The target is a DUF952 domain-containing protein from the Terrabacteria group: MTELLHLALPAEWDAALAAGTYERSTRGKSLAEVGFIHASWPHQVRATAEAFYADLAELVLLRIDPALVGAEIKVEDGFPHIYGALPVEAVREAVPVRRDAAGRLDLPVG

The starting binder is a 91-residue minibinder: SEEEEAERLRALLSRYFDAIWAYLAIQGRIEMRLERGERAPEEDLRRILEKAREILRIAERIRREFGEGELEESARRILSAAREFLEEVRQ

Predicted starting complex, target first:
């Protein structure tokens, strides 16, 4: 199964590391509010970054192993949705990403 | 009051990001159909542009009422990208 990607705010990822689980969805929404964590396939993540996070210079890209998620993963409207809290152990790599001088996010995919 | 202004801003931001969610869902549905060799639904092609315009209208209101202009700049780029996407899909 292709890895799942999620763009996290750095402070929310730090909080998840302390708590053991990540319970945020896309910007401004929690898992409790929407019922799922909105994730992206690798080919989708740049568009998501530009749509939701254009005004932010730094994010953390979570590279998620779907086999370790535990919760149900449904593909809805072309995007993977994780229906439960994400254990931090399911995140194989948390990559700090920043915008360059032209405003492009330095995503390690593509 | 400051509490009332903060609540209005949060409500507008919630609407803005809800519109972004809807925009990306439409784009994802179109992309899935095209990957399968199918034609994009005409309603989705029309609605993605309408949603991009809604995103811009909300961002313009946020700038006018609260002085935040970065979302409007992002919304203008989303609208431009939506127009380019539609031209590519319809060729």
């Amino acid at each position: 199964m292709t890895e799942l990607l999620h763009l996290a705010l750095p402070a929310e990822w730090d909080a998840a590391l302390a708590a053991g689980t990540y319970e945020r969805s896309t910007r401004g929404k929690s898992l409790a509010e929407v019922g799922f964590i909105h994730a992206s396939w690798p080919h989708q993540v740049r568009a998501t970054a530009e749509a939701f996070y254009a005004d932010l210079a730094e994010l953390v890209l979570l590279r998620i192993d779907p086999a370790l998620v535990g919760a149900e993963i449904k593909v809805e409207d072309g995007f993977p949705h994780i229906y439960g809290a994400l254990p931090v152990e399911a995140v194989r790599e948390a990559v700090p990403v920043r915008r360059d001088a032209a405003g492009r996010l330095d995503l390690p995919v593509g | 009051s400051e509490e009332e202004e903060a609540e209005r801003l949060r409500a507008l931001l919630s609407r803005y990001f809800d519109a972004i969610w809807a925009y990306l869902a439409i784009q994802g549905r179109i992309e899935m159909r095209l990957e399968r060799g199918e034609r994009a639904p005409e309603e989705d092609l029309r609605r993605i542009l309408e949603k991009a315009r809604e995103i811009l209208r909300i961002a313009e209101r946020i700038r006018r009422e609260f002085g935040e202009g970065e979302l409007e700049e992002s919304a203008r780029r989303i609208l431009s990208a939506a127009r380019e996407f539609l031209e590519e899909v319809r060729q």

The site on the target combines helix residues E33, E50, A51 and F52, strand residues T26, K29 and F79, and loop residues R27, H38, A54, D55 and D77. At the start, the binder's first helix lays F17, I20, W21 and L24 against target F52 and its neighbours, while binder D18 and R29 form salt bridges with target K29 and D77. The binder's third helix reaches target A51 and D55. All structures and binding effects here come from computation, not experiment.

Round 1 makes R10K + S14Q + A25E + R39G. Binder R10 in the first helix and R39 in a loop have no stable contact, S14 grazes target K29, and A25 rests on target D77. Adding these mutations should make binding weaker. The variant has no reliable pose. A glutamate beside D77 could be repelled, but the changes cannot be separated, and the starting design remains the current lead.

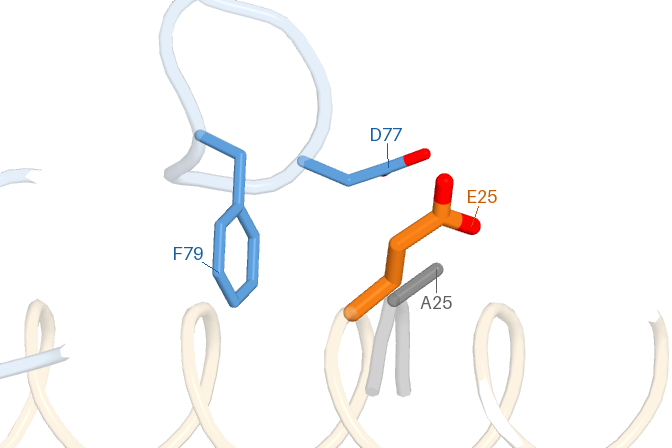
A25E near target D77 and F79, with the old side chain in gray, the new one in orange and target residues in blue. In every panel, a dashed line is a polar contact in that particular model; only those that persist from model to model count as bonds in the text.

Round 2 makes F85Y in the third helix, where the phenylalanine has no lasting contact with the target. My guess is that it strengthens binding. The tyrosine makes no lasting contact either, so the interface does not explain the gain. This variant becomes the current lead.

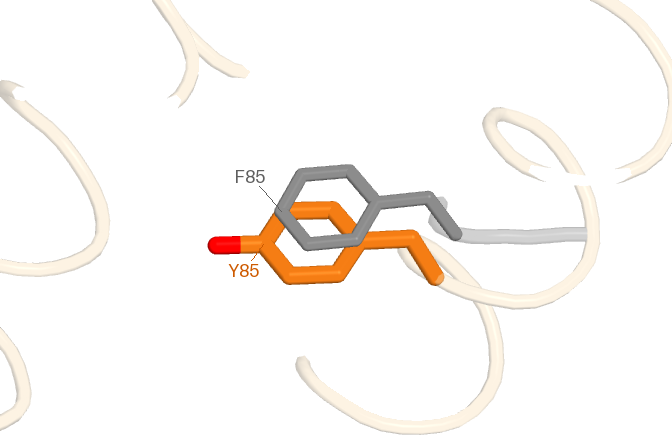
F85Y, with no target residue close enough to draw.

Round 3 makes E68F in a binder loop, where the glutamate lies near target D55 without holding on to it. The model predicts essentially unaltered binding. F68 leans on D55, and binder W21 picks up target K29. An aromatic ring probably gains little from a carboxylate, and the mutation is not kept.

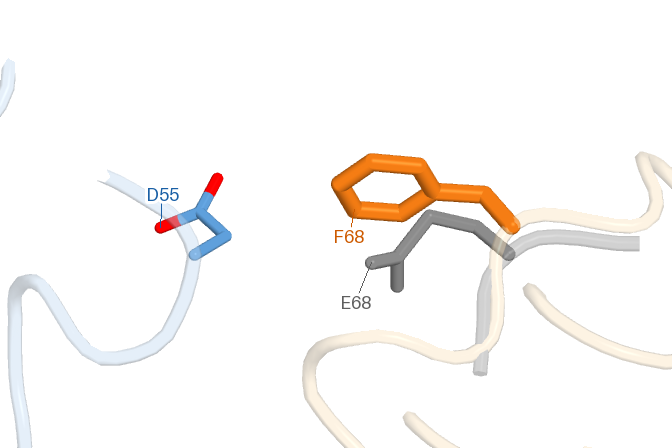
E68F beside target D55.

Round 4 makes A11E at a first-helix position with no persistent target contact. The predicted interaction keeps about the strength of the current lead. E11 also stays clear of the target, which likely explains the indifference, although W21 again touches target K29. The mutation is dropped.

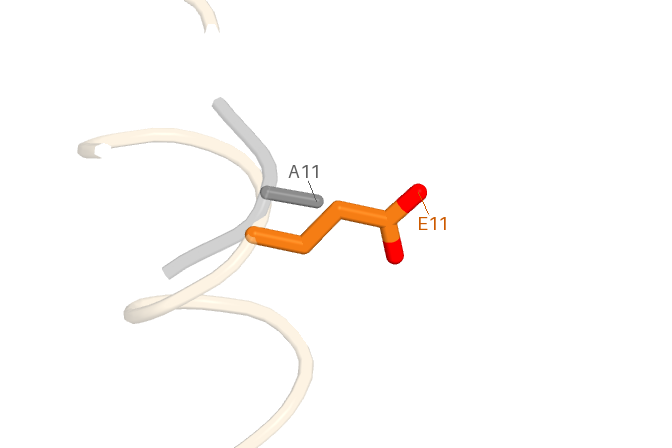
A11E, with no target residue within drawing range.

Round 5 makes L13F + F17V + I20V + M32Q, all in the first helix. L13 has no regular partner, F17 sits on target R27 and F52, I20 on A51 and F52, and M32 on G78. Once these are made, the modelled interaction is greatly strengthened, and the variant becomes the current lead.

The pose shifts. F13 lies against target R27 and K29, V17 against T26, K29 and F52, and V20 against A51 and F52, while Q32 comes free. Binder S14 now hydrogen-bonds to K29, and W21 hydrogen-bonds to T26 and trades F36 for T48. The salt bridge from binder D18 to K29 is lost. Smaller side chains at 17 and 20 may let the helix seat better, though this round alone cannot assign the credit.

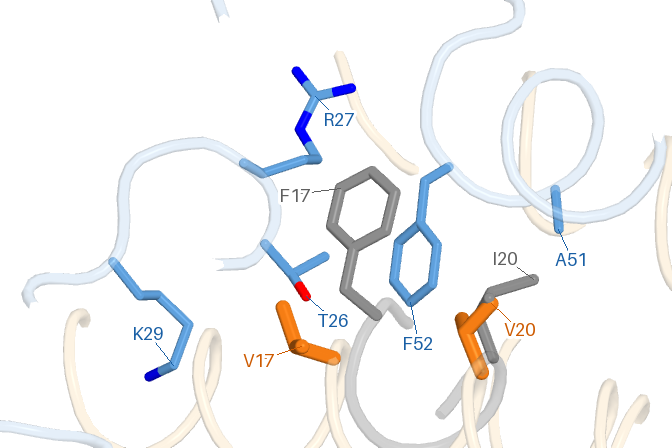
F17V and I20V among target T26, R27, K29, A51 and F52.

Round 6 makes W21L. The tryptophan hydrogen-bonds to target T26 and nestles among T26, H38, T48, F52 and F79. Following this mutation, the target is expected to be bound far worse than by the current lead. L21 reaches only H38 and F52. Leucine has neither the indole's broad face nor its NH donor, and probably leaves the pocket underfilled.

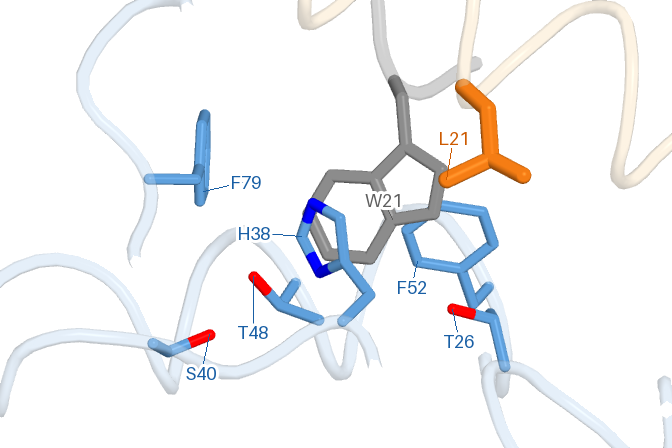
W21L with target T26, H38, T48, F52 and F79.

Round 7 makes W21F, replacing the same pocket-filling, hydrogen-bonded tryptophan. This should make binding weaker. F21 keeps its packing on target T26, H38 and F52 but gives up T48, F79 and the hydrogen bond. The loss is milder than with leucine, suggesting that an aromatic ring does part of the job and the indole does more. W21 stays.

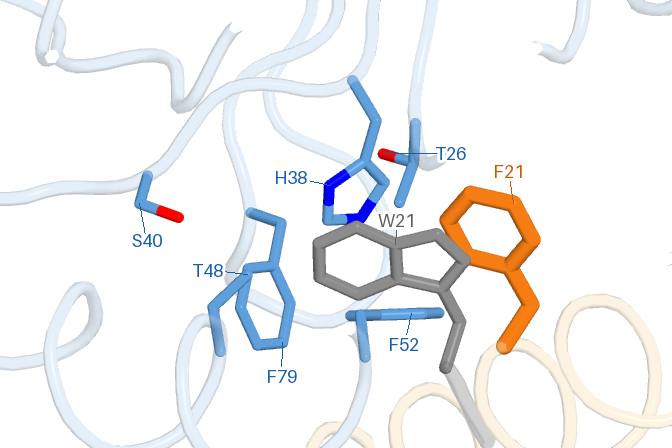
W21F with target T26, H38, T48, F52 and F79.

Round 8 makes V17W, where the valine fits against target T26, K29 and F52. My guess is that it weakens binding sharply. W17 lies on R27 and F52, and the pose moves, breaking the hydrogen bonds from binder S14 to K29 and from W21 to T26. The ring seems too large for the space, and the return of the D18 salt bridge does not compensate.

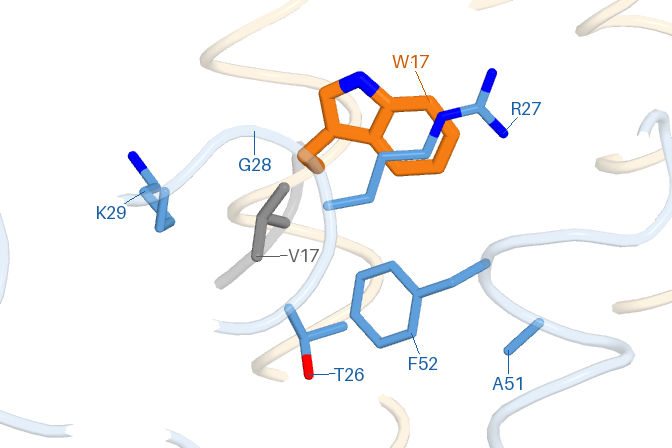
V17W near target T26, R27, K29 and F52.

Round 9 makes V20K + A25V + S74D + R77E. Binder V20 contacts target A51 and F52, and A25 skims D77 and F79. In the third helix, S74 brushes A54 and D55, and R77 brushes A54. The model predicts severely impaired binding, and no dependable pose emerges. A lysine on a nonpolar patch and new acids near target D55 are both plausible causes.

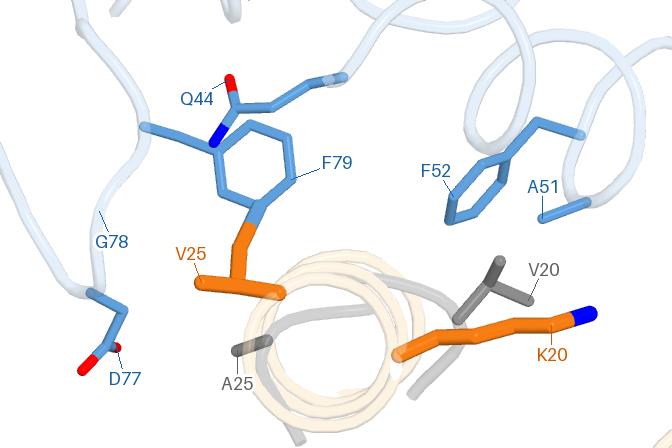
V20K and A25V near target A51, F52, D77 and F79.

Round 10 makes F13Y + V17L + W21L + Q27F. F13 lies on target R27 and K29, V17 on T26, K29 and F52, and W21 in its pocket, while binder Q27 just reaches A47. The predicted interaction loses much of its strength against the current lead, and its pose is uncertain. W21L is very damaging alone and could account for this, so little is learned about the other mutations.

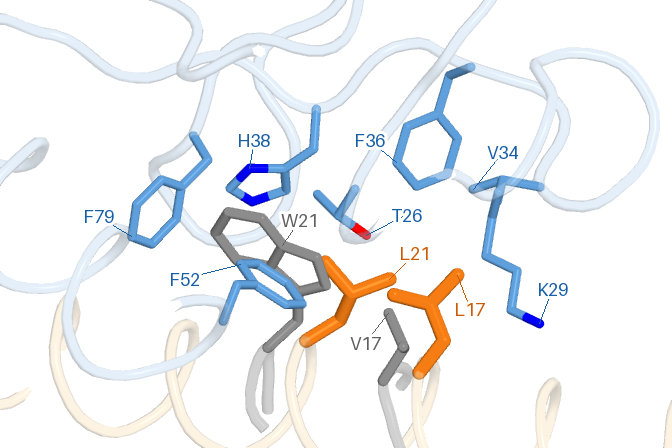
W21L and V17L near target T26, K29, H38, F52 and F79.

Round 11 makes V17F, putting the starting residue back in place of the valine that touches target T26, K29 and F52. Once this is made, the modelled interaction is badly undermined. Like tryptophan, F17 sits on R27 and F52, shifts the pose and costs W21 its hydrogen bond to T26. This isolated reversal suggests that F17V supplies an important part of the gain in round 5.

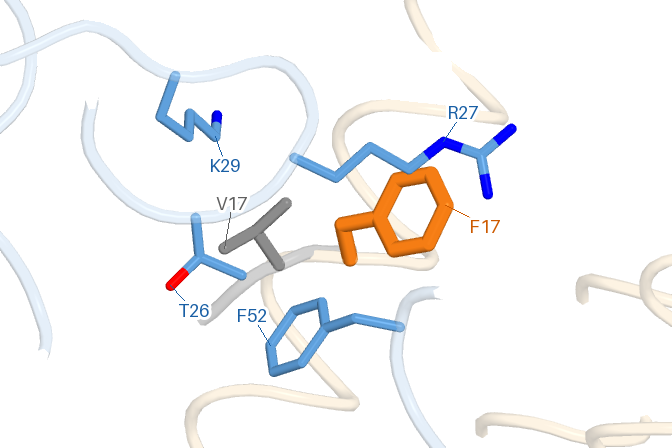
V17F near target T26, R27, K29 and F52.

Round 12 makes V17E, again replacing the valine against target T26, K29 and F52. The target is expected to be bound worse than by the current lead. E17 forms a salt bridge with K29 and still touches F52, but it loses T26, and binder F13 loses K29. The ion pair probably does not repay the cost of putting a charge beside F52. V17 stays.

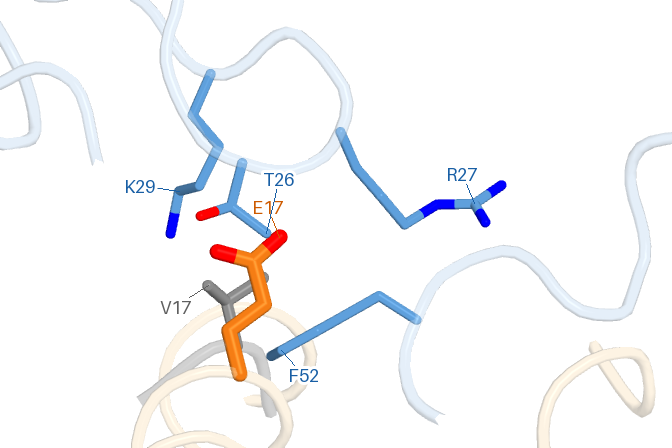
V17E near target T26, R27, K29 and F52.

Round 13 makes R10A + F13I + L24D + A25Q. R10 grazes target E33, F13 lies on R27 and K29, L24 covers A47, A51, F52 and F79, and A25 skims D77 and F79. Adding these should make binding far weaker. The model cannot place the variant with confidence. Burying an aspartate on L24's nonpolar patch is a likely culprit, though it is not tested alone.

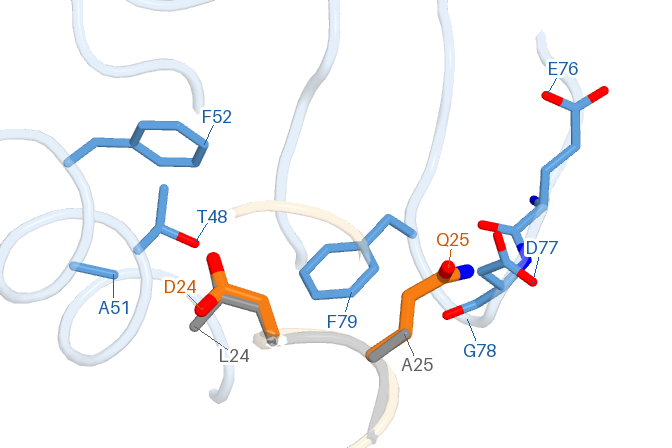
L24D and A25Q, overlaid on the earlier design's pose, near target A51, F52, D77 and F79.

Round 14 makes A25G, removing a methyl group that lightly touches target D77 and F79. My guess is that it strengthens binding, and the variant becomes the current lead. G25 only brushes D77. Binder Y16 gains a hydrogen bond to the A51 backbone, V17 adds R27, and D18 regains its salt bridge with K29, while F13 loses K29, V20 loses A51 and W21 loses T48. The extra room may let the helix settle differently. The same gains appear with W21F, however, so they cannot be the whole explanation.

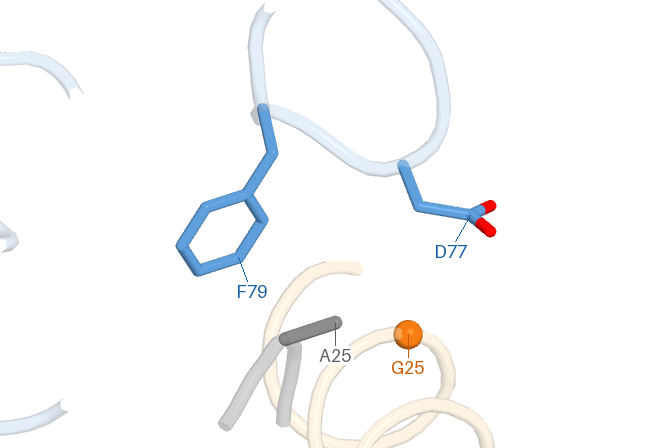
A25G beside target D77 and F79.

Round 15 makes S14N + Y16E + V17I + L24E. S14 hydrogen-bonds to target K29 and Y16 to the A51 backbone, V17 meets T26, R27, K29 and F52, and L24 covers F52 and F79. The model predicts greatly impaired binding, with no trustworthy pose. An acid again faces the aromatic residues under position 24, but any of the other changes may contribute.

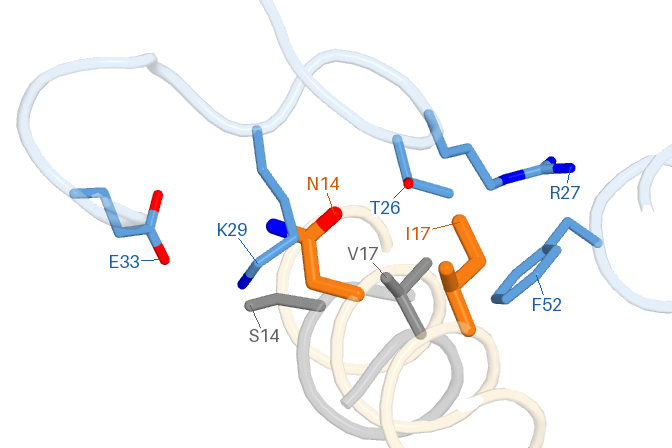
V17I and S14N, overlaid on the earlier design's pose, near target T26, R27, K29, E33 and F52.

Round 16 makes R77F in the third helix, where the arginine now has no stable target contact. The predicted interaction roughly keeps the strength of the current lead. F77 finds no partner either, so its added nonpolar surface presumably goes unused. It is not carried forward.

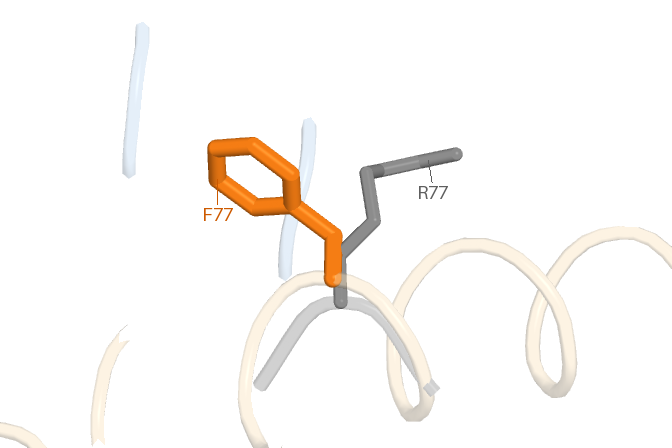
R77F, with no target residue near enough to show.

Round 17 makes S14D + E70D + L71W + S74D. S14 hydrogen-bonds to target K29. In the third helix, E70 rests on A54 and D55, L71 rests on D55, and S74 hydrogen-bonds to the E50 backbone. Once these are made, the modelled interaction is heavily undermined. D14 forms a salt bridge with K29, but D70 hardly reaches D55, W71 lies on R27 instead, and D74 brings its negative charge close to D55. Binder Y16 also loses its hydrogen bond. Repulsion and added bulk may both contribute.

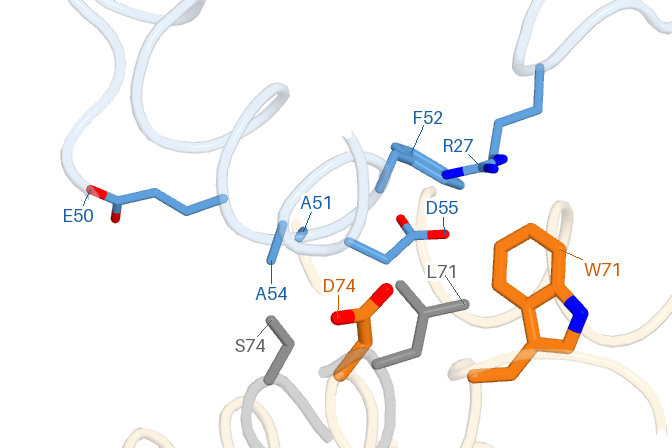
L71W and S74D near target R27, E50, A54 and D55.

Round 18 makes E68R, where the loop glutamate now presses against the like-charged target D55. The target is expected to be bound about as well as by the current lead. R68 forms a salt bridge with D55 but comes close to target R27, so it may simply exchange one repulsion for another. E68 stays.

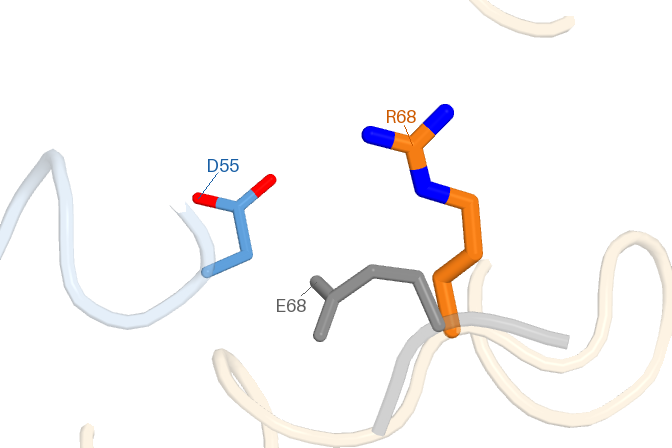
E68R beside target D55.

Round 19 makes L71F, replacing the leucine that rests on target D55. This should make binding far weaker. F71 lies on R27, as W71 does, and again binder Y16 loses its hydrogen bond and V17 loses R27. An aromatic ring here seems to disturb the seating of the first helix, so L71W may explain much of round 17. L71 stays.

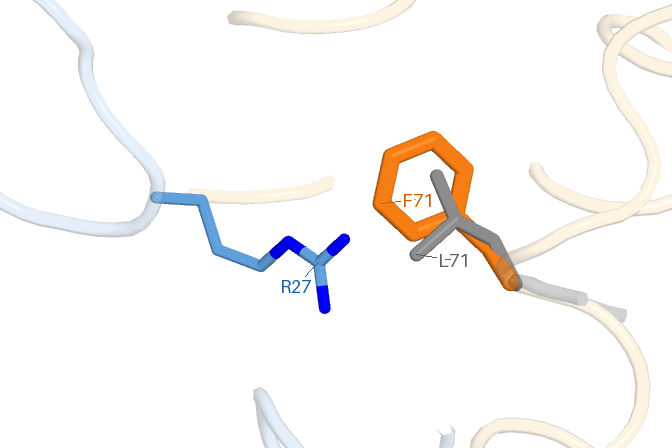
L71F near target R27, with the old binder overlaid on the new pose.

The best design is the one from round 14, carrying L13F + F17V + I20V + A25G + M32Q + F85Y. It has a confidently modelled interface and is predicted to bind far better than the start: SEEEEAERLRALFSRYVDAVWAYLGIQGRIEQRLERGERAPEEDLRRILEKAREILRIAERIRREFGEGELEESARRILSAAREYLEEVRQ

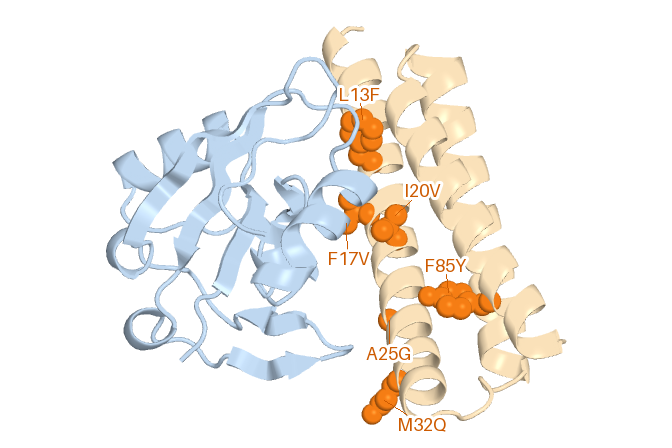
The whole final complex, with the target in pale blue, the binder in pale orange and side chains that differ from the start as orange spheres.

The predictions favor a binder whose first helix fits closely around target F52. Position 21 needs tryptophan, which packs among T26, H38, F52 and F79 and hydrogen-bonds to T26. Position 17 wants a small nonpolar side chain such as valine, since large rings shift the pose and glutamate does worse despite its salt bridge. V20 and L24 complete the nonpolar face, and charges there appear unwelcome, although they are tried only in combination. Glycine is preferred to alanine at 25, beside target D77.

Around this core, the favored design places F13 on target R27, S14 and D18 at K29, and Y16 and S74 as hydrogen-bond partners for the backbone of A51 and E50. Position 71 is better as leucine than as an aromatic residue, and an acid at 74 risks repulsion from D55. The changes tried alone at 11, 68 and 77 make little predicted difference, while tyrosine at 85 helps for reasons the contacts do not show.